The target is an acyl-CoA thioesterase from Neisseriales.

Target sequence: MAMHSKKLLHSHEFAIRWGDLDAYNHLNNTAYFLYVQEARFELMRHYNLAYDGKAQSAPILLHTSFSFKKQVNYPETILIETYLVKVERKKVFLEHVVKSATHPDLIYGLCEALVMWYDFERNVTVNPPEEIYHL

Starting minibinder sequence: SDDDDDDKVTMYMVLRKDGTVDVTLERSDGKEVTFSFKAKNLDELYKKAAYFLSSYFGFDSPFFSFSLYSFFDDDGNFHIYVVVKRRN

The predicted pose of the binder on its target:
């Protein structure tokens, strides 16, 4: 495998919501999924690729995995960095780093994501928008 | 591979076109729970699923992993397979 550097595409800050904490003032582990999902939506908006309700296709998350490193306590602002790992035909491979916005050496978790575009009318996967291939 | 499942919880969900979500949850000890709920869209589905996993099965250890696989079938139903594993 070629040792390719991953490319930072986007970063976004999220103030942790009180309602996402467990009784011990820790961010619920599944809430990471939801924050990272919002980061992917913000990435798409940044590149003018956001689904607007009129497009024939929209991105779907075929696979994701999370490695949780440290607990997040409220109050906190997290920074989610999204990296492009590679694009293979229809498959877009992303990596997300969840860290403290105010203490950048503090890594809370790592996420891998595989995204494809799905045509709802034809019920098939399709190529991502052409812009994806030029990132 | 034969010892990979000791601390595994698997949740399988199907969101149907009428908004019904059928859930099968399987623990590593072989116990299975099934139930259903309503979700009007994928956002609501993900939020309810995350809350259920967090509230009822106690995955607060910093050493576990979370994997999700999903797809639409030929009838337009949305399938989600979630695996939560604790690292030892």
């Amino acid at each position: 495998m070629a040792m390719h550097s991953k490319k930072l595409l986007h970063s976004h800050e999220f103030a942790i919501r009180w309602g996402d904490l467990d009784a011990y003032n820790h961010l619920n582990n599944t809430a990471y999924f939801l924050y990272v999902q919002e980061a992917r939506f913000e990435l798409m908006r940044h590149y003018n690729l956001a689904y607007d309700g009129k497009a024939q296709s929209a991105p779907i998350l075929l696979h994701t995995s999370f490695s949780f490193k440290k607990q997040v306590n409220y109050p906190e602002t997290i920074l989610i960095e999204t990296y492009l790992v590679k694009v293979e035909r229809k498959k877009v491979f992303l990596e997300h780093v969840v860290k403290s916005a105010t203490h950048p050496d503090l890594i809370y978790g790592l996420c891998e994501a595989l995204v494809m575009w799905y045509d709802f009318e034809r019920n098939v996967t399709v190529n991502p928008p052409e812009e994806i291939y030029h990132l | 591979s034969d010892d990979d499942d000791d601390d595994k919880v698997t949740m399988y969900m199907v969101l149907r076109k009428d908004g019904t979500v059928d859930v099968t949850l399987e623990r590593s000890d072989g116990k299975e729970v099934t139930f259903s709920f309503k979700a009007k869209n994928l956002d609501e589905l993900y939020k309810k699923a995350a809350y259920f996993l967090s509230s009822y099965f106690g995955f607060d250890s910093p050493f576990f992993s979370f994997s999700l696989y999903s797809f639409f079938d030929d009838d337009g139903n949305f399938h989600i397979y979630v695996v939560v594993k604790r690292r030892n």

All structures here are predicted, and every outcome is computed from them rather than measured.

Trial 1. Binder P62, in a loop, grazes target F68 and Q71, while binder S65, on strand 4, grazes target F66. What do P62D and S65D do together?

Result: The pair is predicted to be neutral and is not kept. D62 makes a backbone hydrogen bond with target N29, and D65 only skims the target strand. Both positions seem peripheral enough to accept a charge.

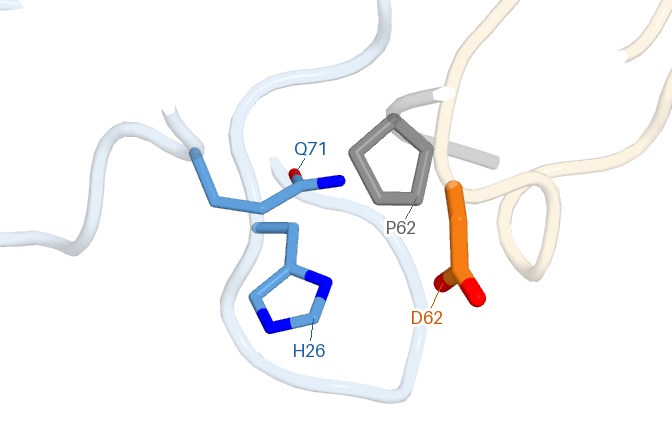
P62D near target H26 and Q71, with the old side chain gray, the new one orange and target residues blue. In every panel, a dashed line is a polar contact in that particular model; only those that persist from model to model count as bonds in the text.

Trial 2. Binder S67, on strand 4, lightly touches target T64 and S65. How does S67N fare?

Result: It ranks better and enters the working design. The longer polar side chain also brushes target H63, but such faint contacts do not explain the gain.

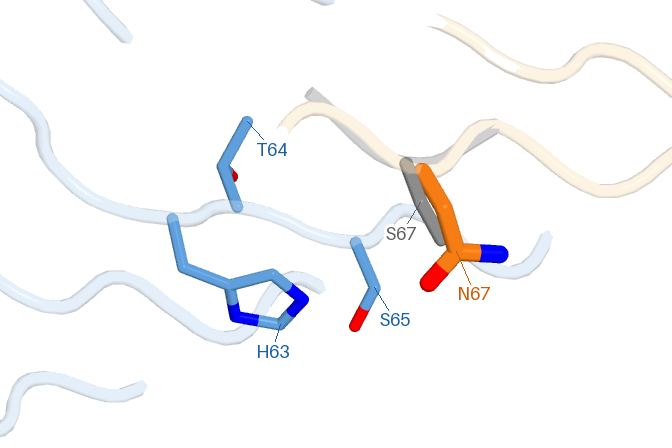
S67N beside target H63, T64 and S65.

Trial 3. Binder N67 skims target H63, T64 and S65, and binder F72 rests against target I60 and Y118. What happens with N67E and F72E?

Result: The variant ranks far worse, with no reliable bound structure, and is dropped. Placing a charge against a hydrophobic patch makes F72E the likelier cause, though neither edit is tested alone.

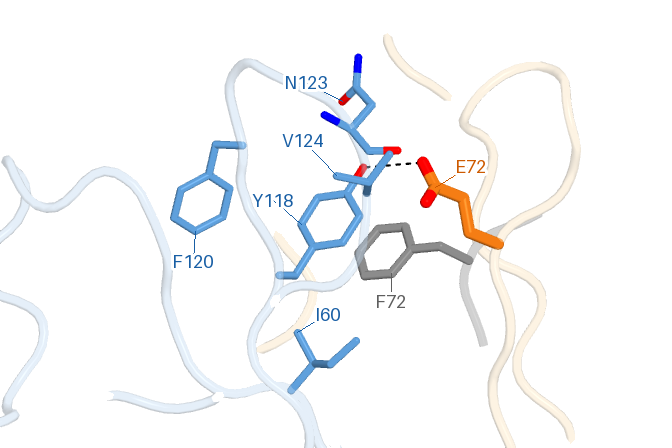
F72E with target I60, Y118, F120, N123 and V124.

Trial 4. Binder S54, in helix 1, hydrogen-bonds to target N28 and contacts target T30. Binder N67 skims the target strand, F72 meets target I60 and Y118, and D73 grazes target N123. What comes of S54E, N67S, F72Y and D73Q?

Result: The set is predicted to be very harmful, and the model cannot place the binder with confidence. N67S merely restores the starting residue, so suspicion falls on the other edits, which cannot be separated.

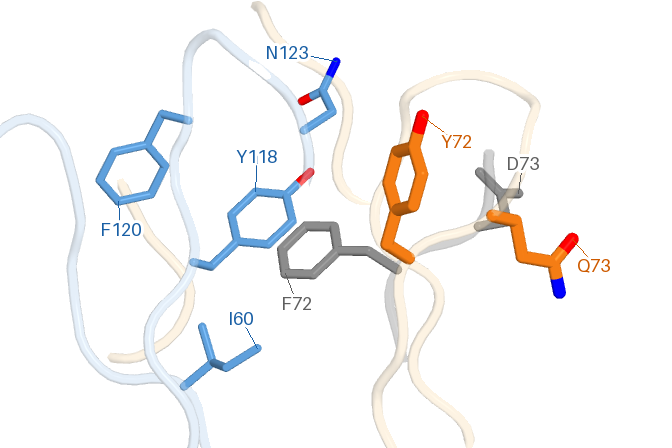
F72Y and D73Q with target I60, Y118, F120 and N123.

Trial 5. Binder F63 grazes target F68 and K69, F66 lies against target F33, and F72 against target I60 and Y118. The backbones of binder F66 and S70 pair with target F66 and L62, and S70 also hydrogen-bonds to the backbone of target L61. How do F63I, F66L, S70L and F72R perform?

Result: They underperform badly in silico, leaving no trustworthy complex. Arginine may suit the hydrophobic patch poorly, or leucine may crowd position 70, but the cause is unresolved.

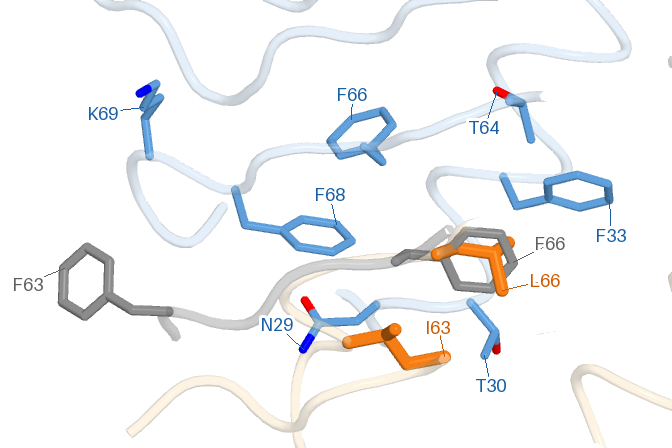
F66L and F63I, laid onto the earlier pose, with target N29, T30, F33, T64, F66, F68 and K69.

Trial 6. Binder Y46, in helix 1, leans on target F33. What does Y46H do alone?

Result: It is predicted to weaken binding sharply, and no dependable pose emerges. Histidine is smaller and more polar than tyrosine, so it probably covers target F33 less well.

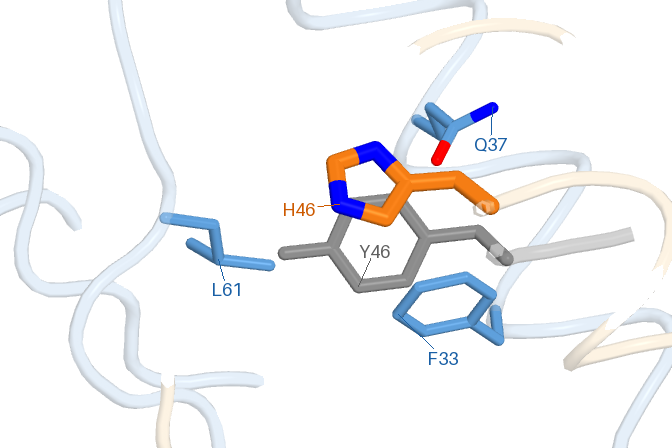
Y46H with target F33, Q37 and L61.

Trial 7. Binder P62 contacts target Q71, F63 grazes target F68 and K69, F64 contacts target N29 and F68, and Y69 lies on target H63. What follows from P62G, F63P, F64Q and Y69W?

Result: The ranking hardly moves, so the working design stays. G62 and P63 make only light contact. Q64 hydrogen-bonds to target N29 while still meeting target F68, and W69 remains on target H63. Binder F59 and F66 gain contacts with target A23 and F68, respectively. The stretch from 62 to 64 appears adaptable.

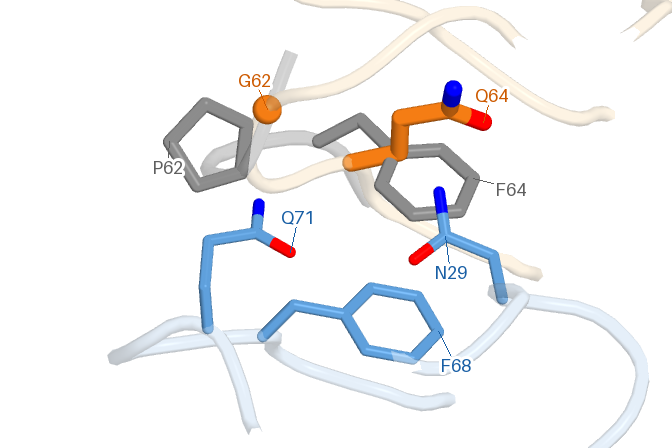
F64Q and P62G with target N29, F68 and Q71.

Trial 8. In helix 1, binder A49 has no lasting target contact and A50 touches target L34. What is the effect of A49M and A50V?

Result: The pair outperforms the working design by a wide margin in silico, and both edits are carried forward. M49 reaches target F33, and V50 sits against target T30, F33 and L34. Binder K47 now meets target L34, and S54 trades its nonpolar contact with target T30 for a hydrogen bond. The larger hydrophobic side chains probably fill space the alanines left between the helices, though their separate shares are unknown.

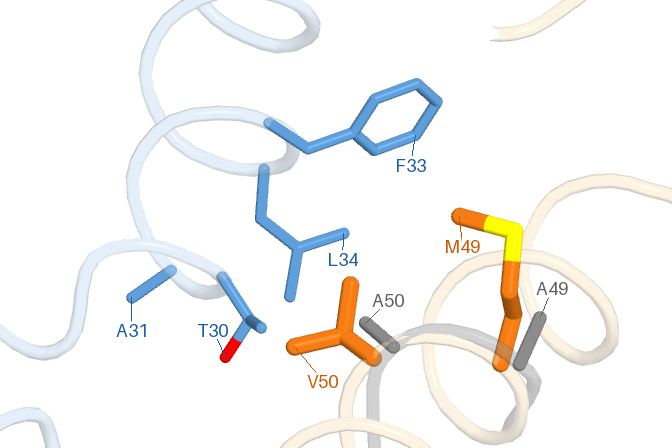
A50V and A49M with target T30, A31, F33 and L34.

Trial 9. Binder K40 sits in a loop without steady target contact. What happens when K40E reverses its charge?

Result: The edit is predicted to be harmless but is not adopted. E40 also stays clear of the target, which likely explains the tolerance. Binder S54 loses its hydrogen bond to target N28 at no evident cost.

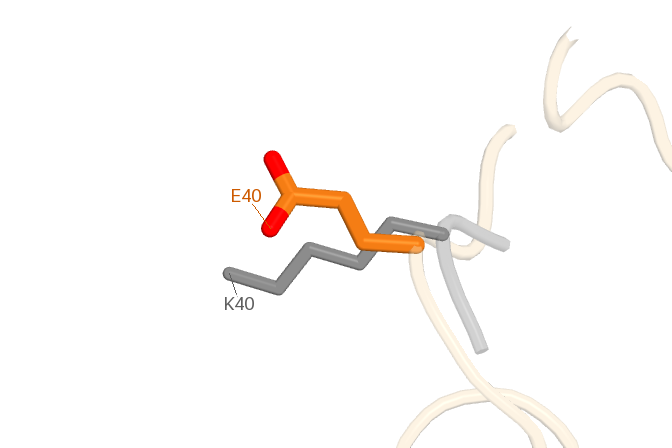
K40E, with no target residue close enough to draw.

Trial 10. Binder F63 brushes target N29 and F68. How does F63Y compare?

Result: It ranks about the same, and F63 stays. The tyrosine only grazes target F68, so its added hydroxyl seems to have little to engage.

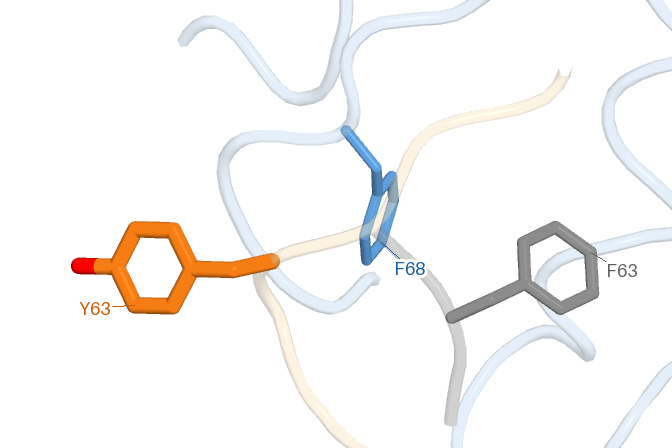
F63Y near target F68, with the old binder laid onto the new pose.

Trial 11. Binder Y46 contacts target F33 and Q37, L53 grazes target T30, and D60 rests on target Y24. Binder L68 meets target F33 and T64, pairing with the latter's backbone. What do Y46A, L53Y, D60E and L68A do?

Result: This combination is predicted to be strongly deleterious and yields no credible complex. Both alanines remove bulk from around target F33, a plausible cause given Y46H, although the other edits may contribute.

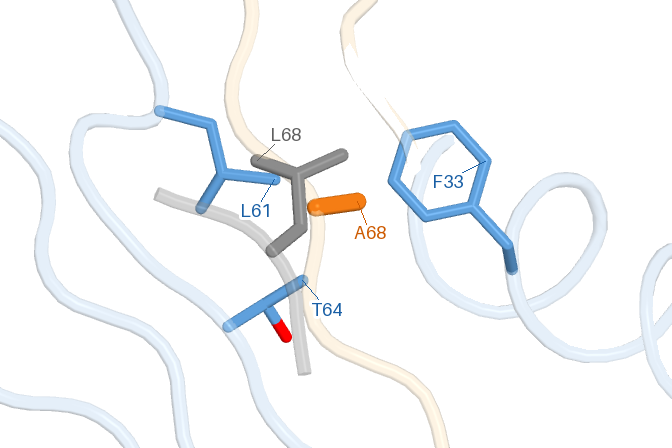
L68A with target F33, L61 and T64.

Trial 12. Binder F66 lies against target F33 and F66 and pairs with the latter's backbone. Where does F66S rank?

Result: It ranks far worse and is discarded. S66 keeps the backbone pairing but loses the contacts with both rings. Binder N67 gains a hydrogen bond to target H63, while D60 leaves target Y24. Strand pairing alone seems insufficient without a hydrophobic side chain here.

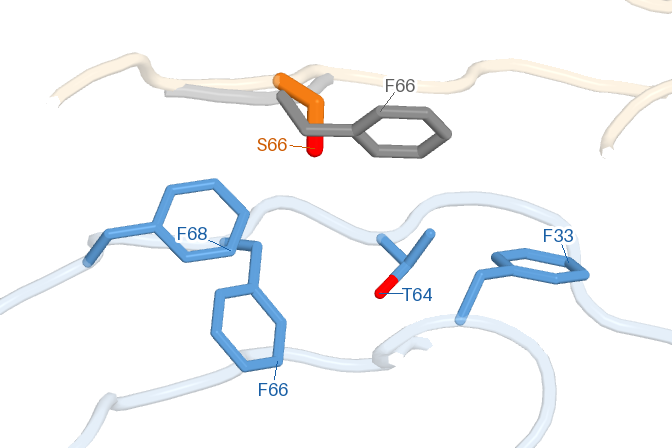
F66S with target F33, T64, F66 and F68.

Trial 13. Along strand 4, binder F64 skims target F66, S67 and F68, binder F66 contacts target F33 and F66, and L68 contacts target F33 and T64. Binder S70 hydrogen-bonds to the backbones of target L61 and L62. What do F64Q, F66L, L68Y and S70A bring?

Result: Together they are predicted to strengthen binding, and all join the working design. Y68 keeps the leucine's contacts, extends over target L61, L62 and H63, and hydrogen-bonds to the backbone of target L61, as S70 used to. L66 leaves target F33 but meets target F66 and F68, retaining the hydrophobic character that serine lacked. A70 still pairs with target L62, and binder Q64 and R87 gain hydrogen bonds to the backbone of target F68. Broader packing and longer strand pairing may explain the gain, but no edit can claim it alone.

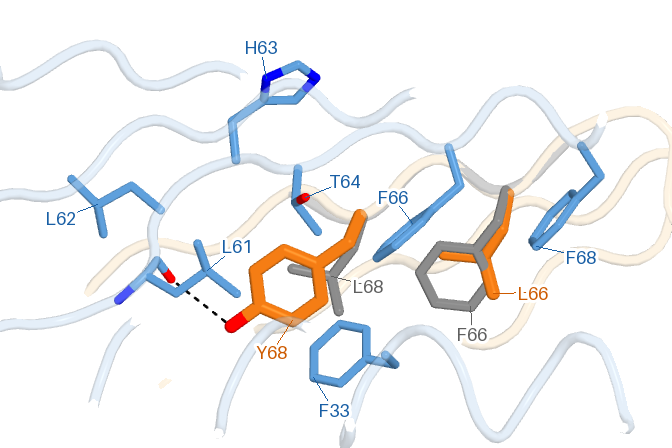
L68Y and F66L with target F33, L61, L62, H63, T64, F66 and F68.

Trial 14. Binder L42, in helix 1, grazes target I60, and binder D73 has no steady target contact. How do L42N and D73N fare?

Result: They underperform severely in silico and are left behind. N42 brushes target P59, N73 stays out of contact, and binder F72 loses touch with target F120. These small shifts hardly explain the drop, though L42 may help support the binder's own fold.

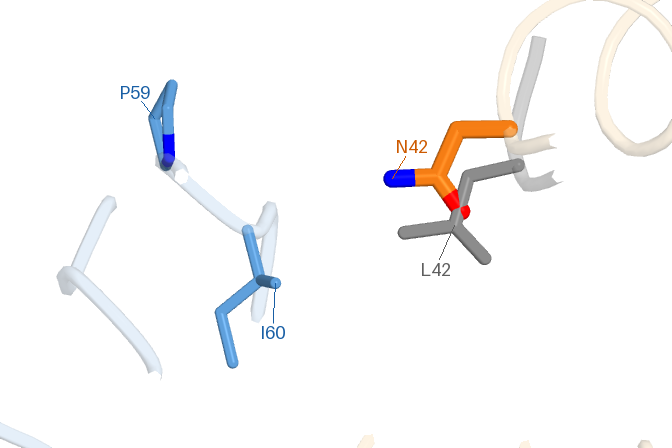
L42N near target P59 and I60.

Trial 15. Binder Y46 contacts target F33 and Q37. Binder F63 meets target N29, T30 and F68, Q64 pairs with target F68, and Y68 spans target F33 and L61 through T64. What happens with Y46S, F63P, Q64M and Y68L?

Result: The set is predicted to be very harmful. S46 still touches target F33 and hydrogen-bonds to target Q37, but offers much less surface. P63 retains only target N29, L68 gives up target L61 through H63, and both M64 and binder R87 lack the hydrogen bonds to target F68. Losing the two tyrosines probably matters, though neither is isolated here.

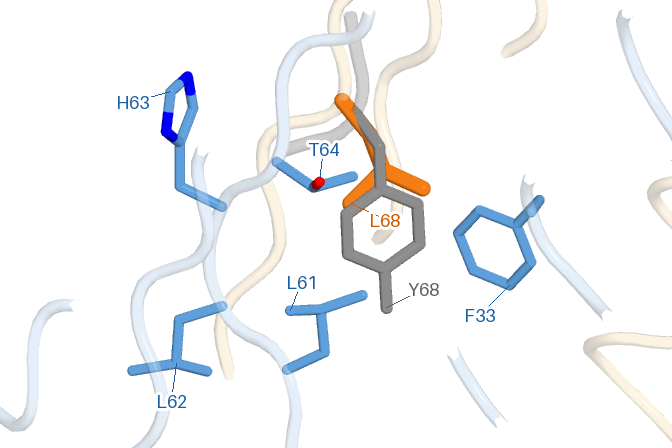
Y68L with target F33, L61, L62, H63 and T64.

Trial 16. Binder V50 sits against target T30, F33 and L34, and S54 grazes target N28 and T30. Binder Y69 lies on target H63, and F72 on target I60, Y118 and F120. What results from V50A, S54A, Y69V and F72Y?

Result: The variant ranks far worse, and its placement is uncertain. V50A undoes part of the helix packing, and F72Y adds a hydroxyl at a hydrophobic patch. Either could contribute, as could the other edits.

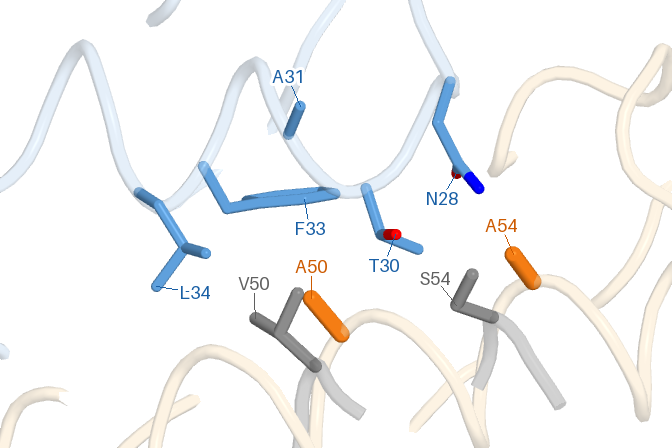
V50A and S54A with target N28, T30, A31, F33 and L34.

Trial 17. Binder L42 grazes target I60, L53 grazes target T30, G76 on strand 5 skims target Y118 and N123, and D73 makes no lasting contact. What do L42I, L53F, D73N and G76D do?

Result: They are predicted to be highly deleterious, with no convincing bound arrangement. The light original contacts do not explain this. Positions 42 and 73 also changed in trial 14, which hints that one of them matters indirectly.

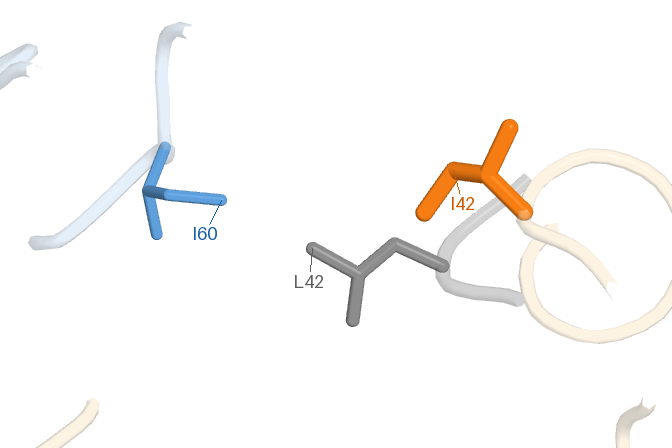
L42I, laid onto the earlier pose, near target I60.

The best design comes from trial 13 and carries A49M, A50V, F64Q, F66L, S67N, L68Y and S70A. It ranks far better than the start, and its interface is predicted with confidence.

Final sequence: SDDDDDDKVTMYMVLRKDGTVDVTLERSDGKEVTFSFKAKNLDELYKKMVYFLSSYFGFDSPFQSLNYYAFFDDDGNFHIYVVVKRRN

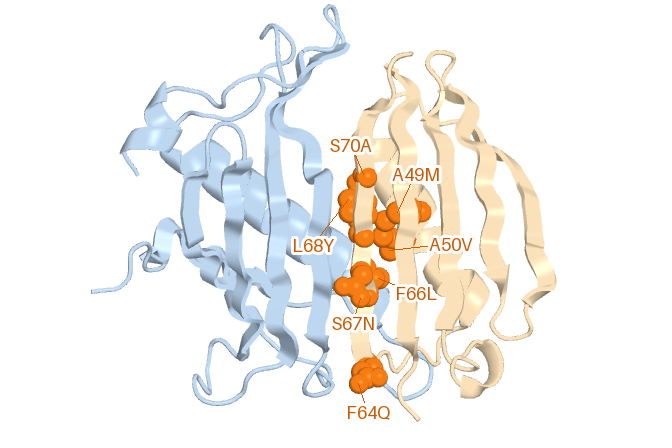
The final complex, with the target pale blue, the binder pale orange and side chains that differ from the start as orange spheres.

For this target, the predictions favor a binder strand that pairs through positions 64, 66, 68 and 70 with target F68, F66, T64 and L62. Position 66 needs a hydrophobic side chain, either phenylalanine or, alongside Y68, leucine. Tyrosine at 68 combines packing with a hydrogen bond, small residues fit at 70, and asparagine is preferred to serine at 67. An aromatic residue at 69 covers target H63, and F72 covers target I60, Y118 and F120.

They also favor hydrophobic bulk against the target helix bearing T30, F33 and L34, supplied by binder Y46, M49 and V50. Binder positions 40 and 62 to 65 tolerated several substitutions.

The clearest things to avoid are smaller, more polar residues at binder positions 46 and 66. Every variant altering binder L42, L53, S54, F72 or D73 also ranked far worse, but always with other edits present, so those warnings are less certain.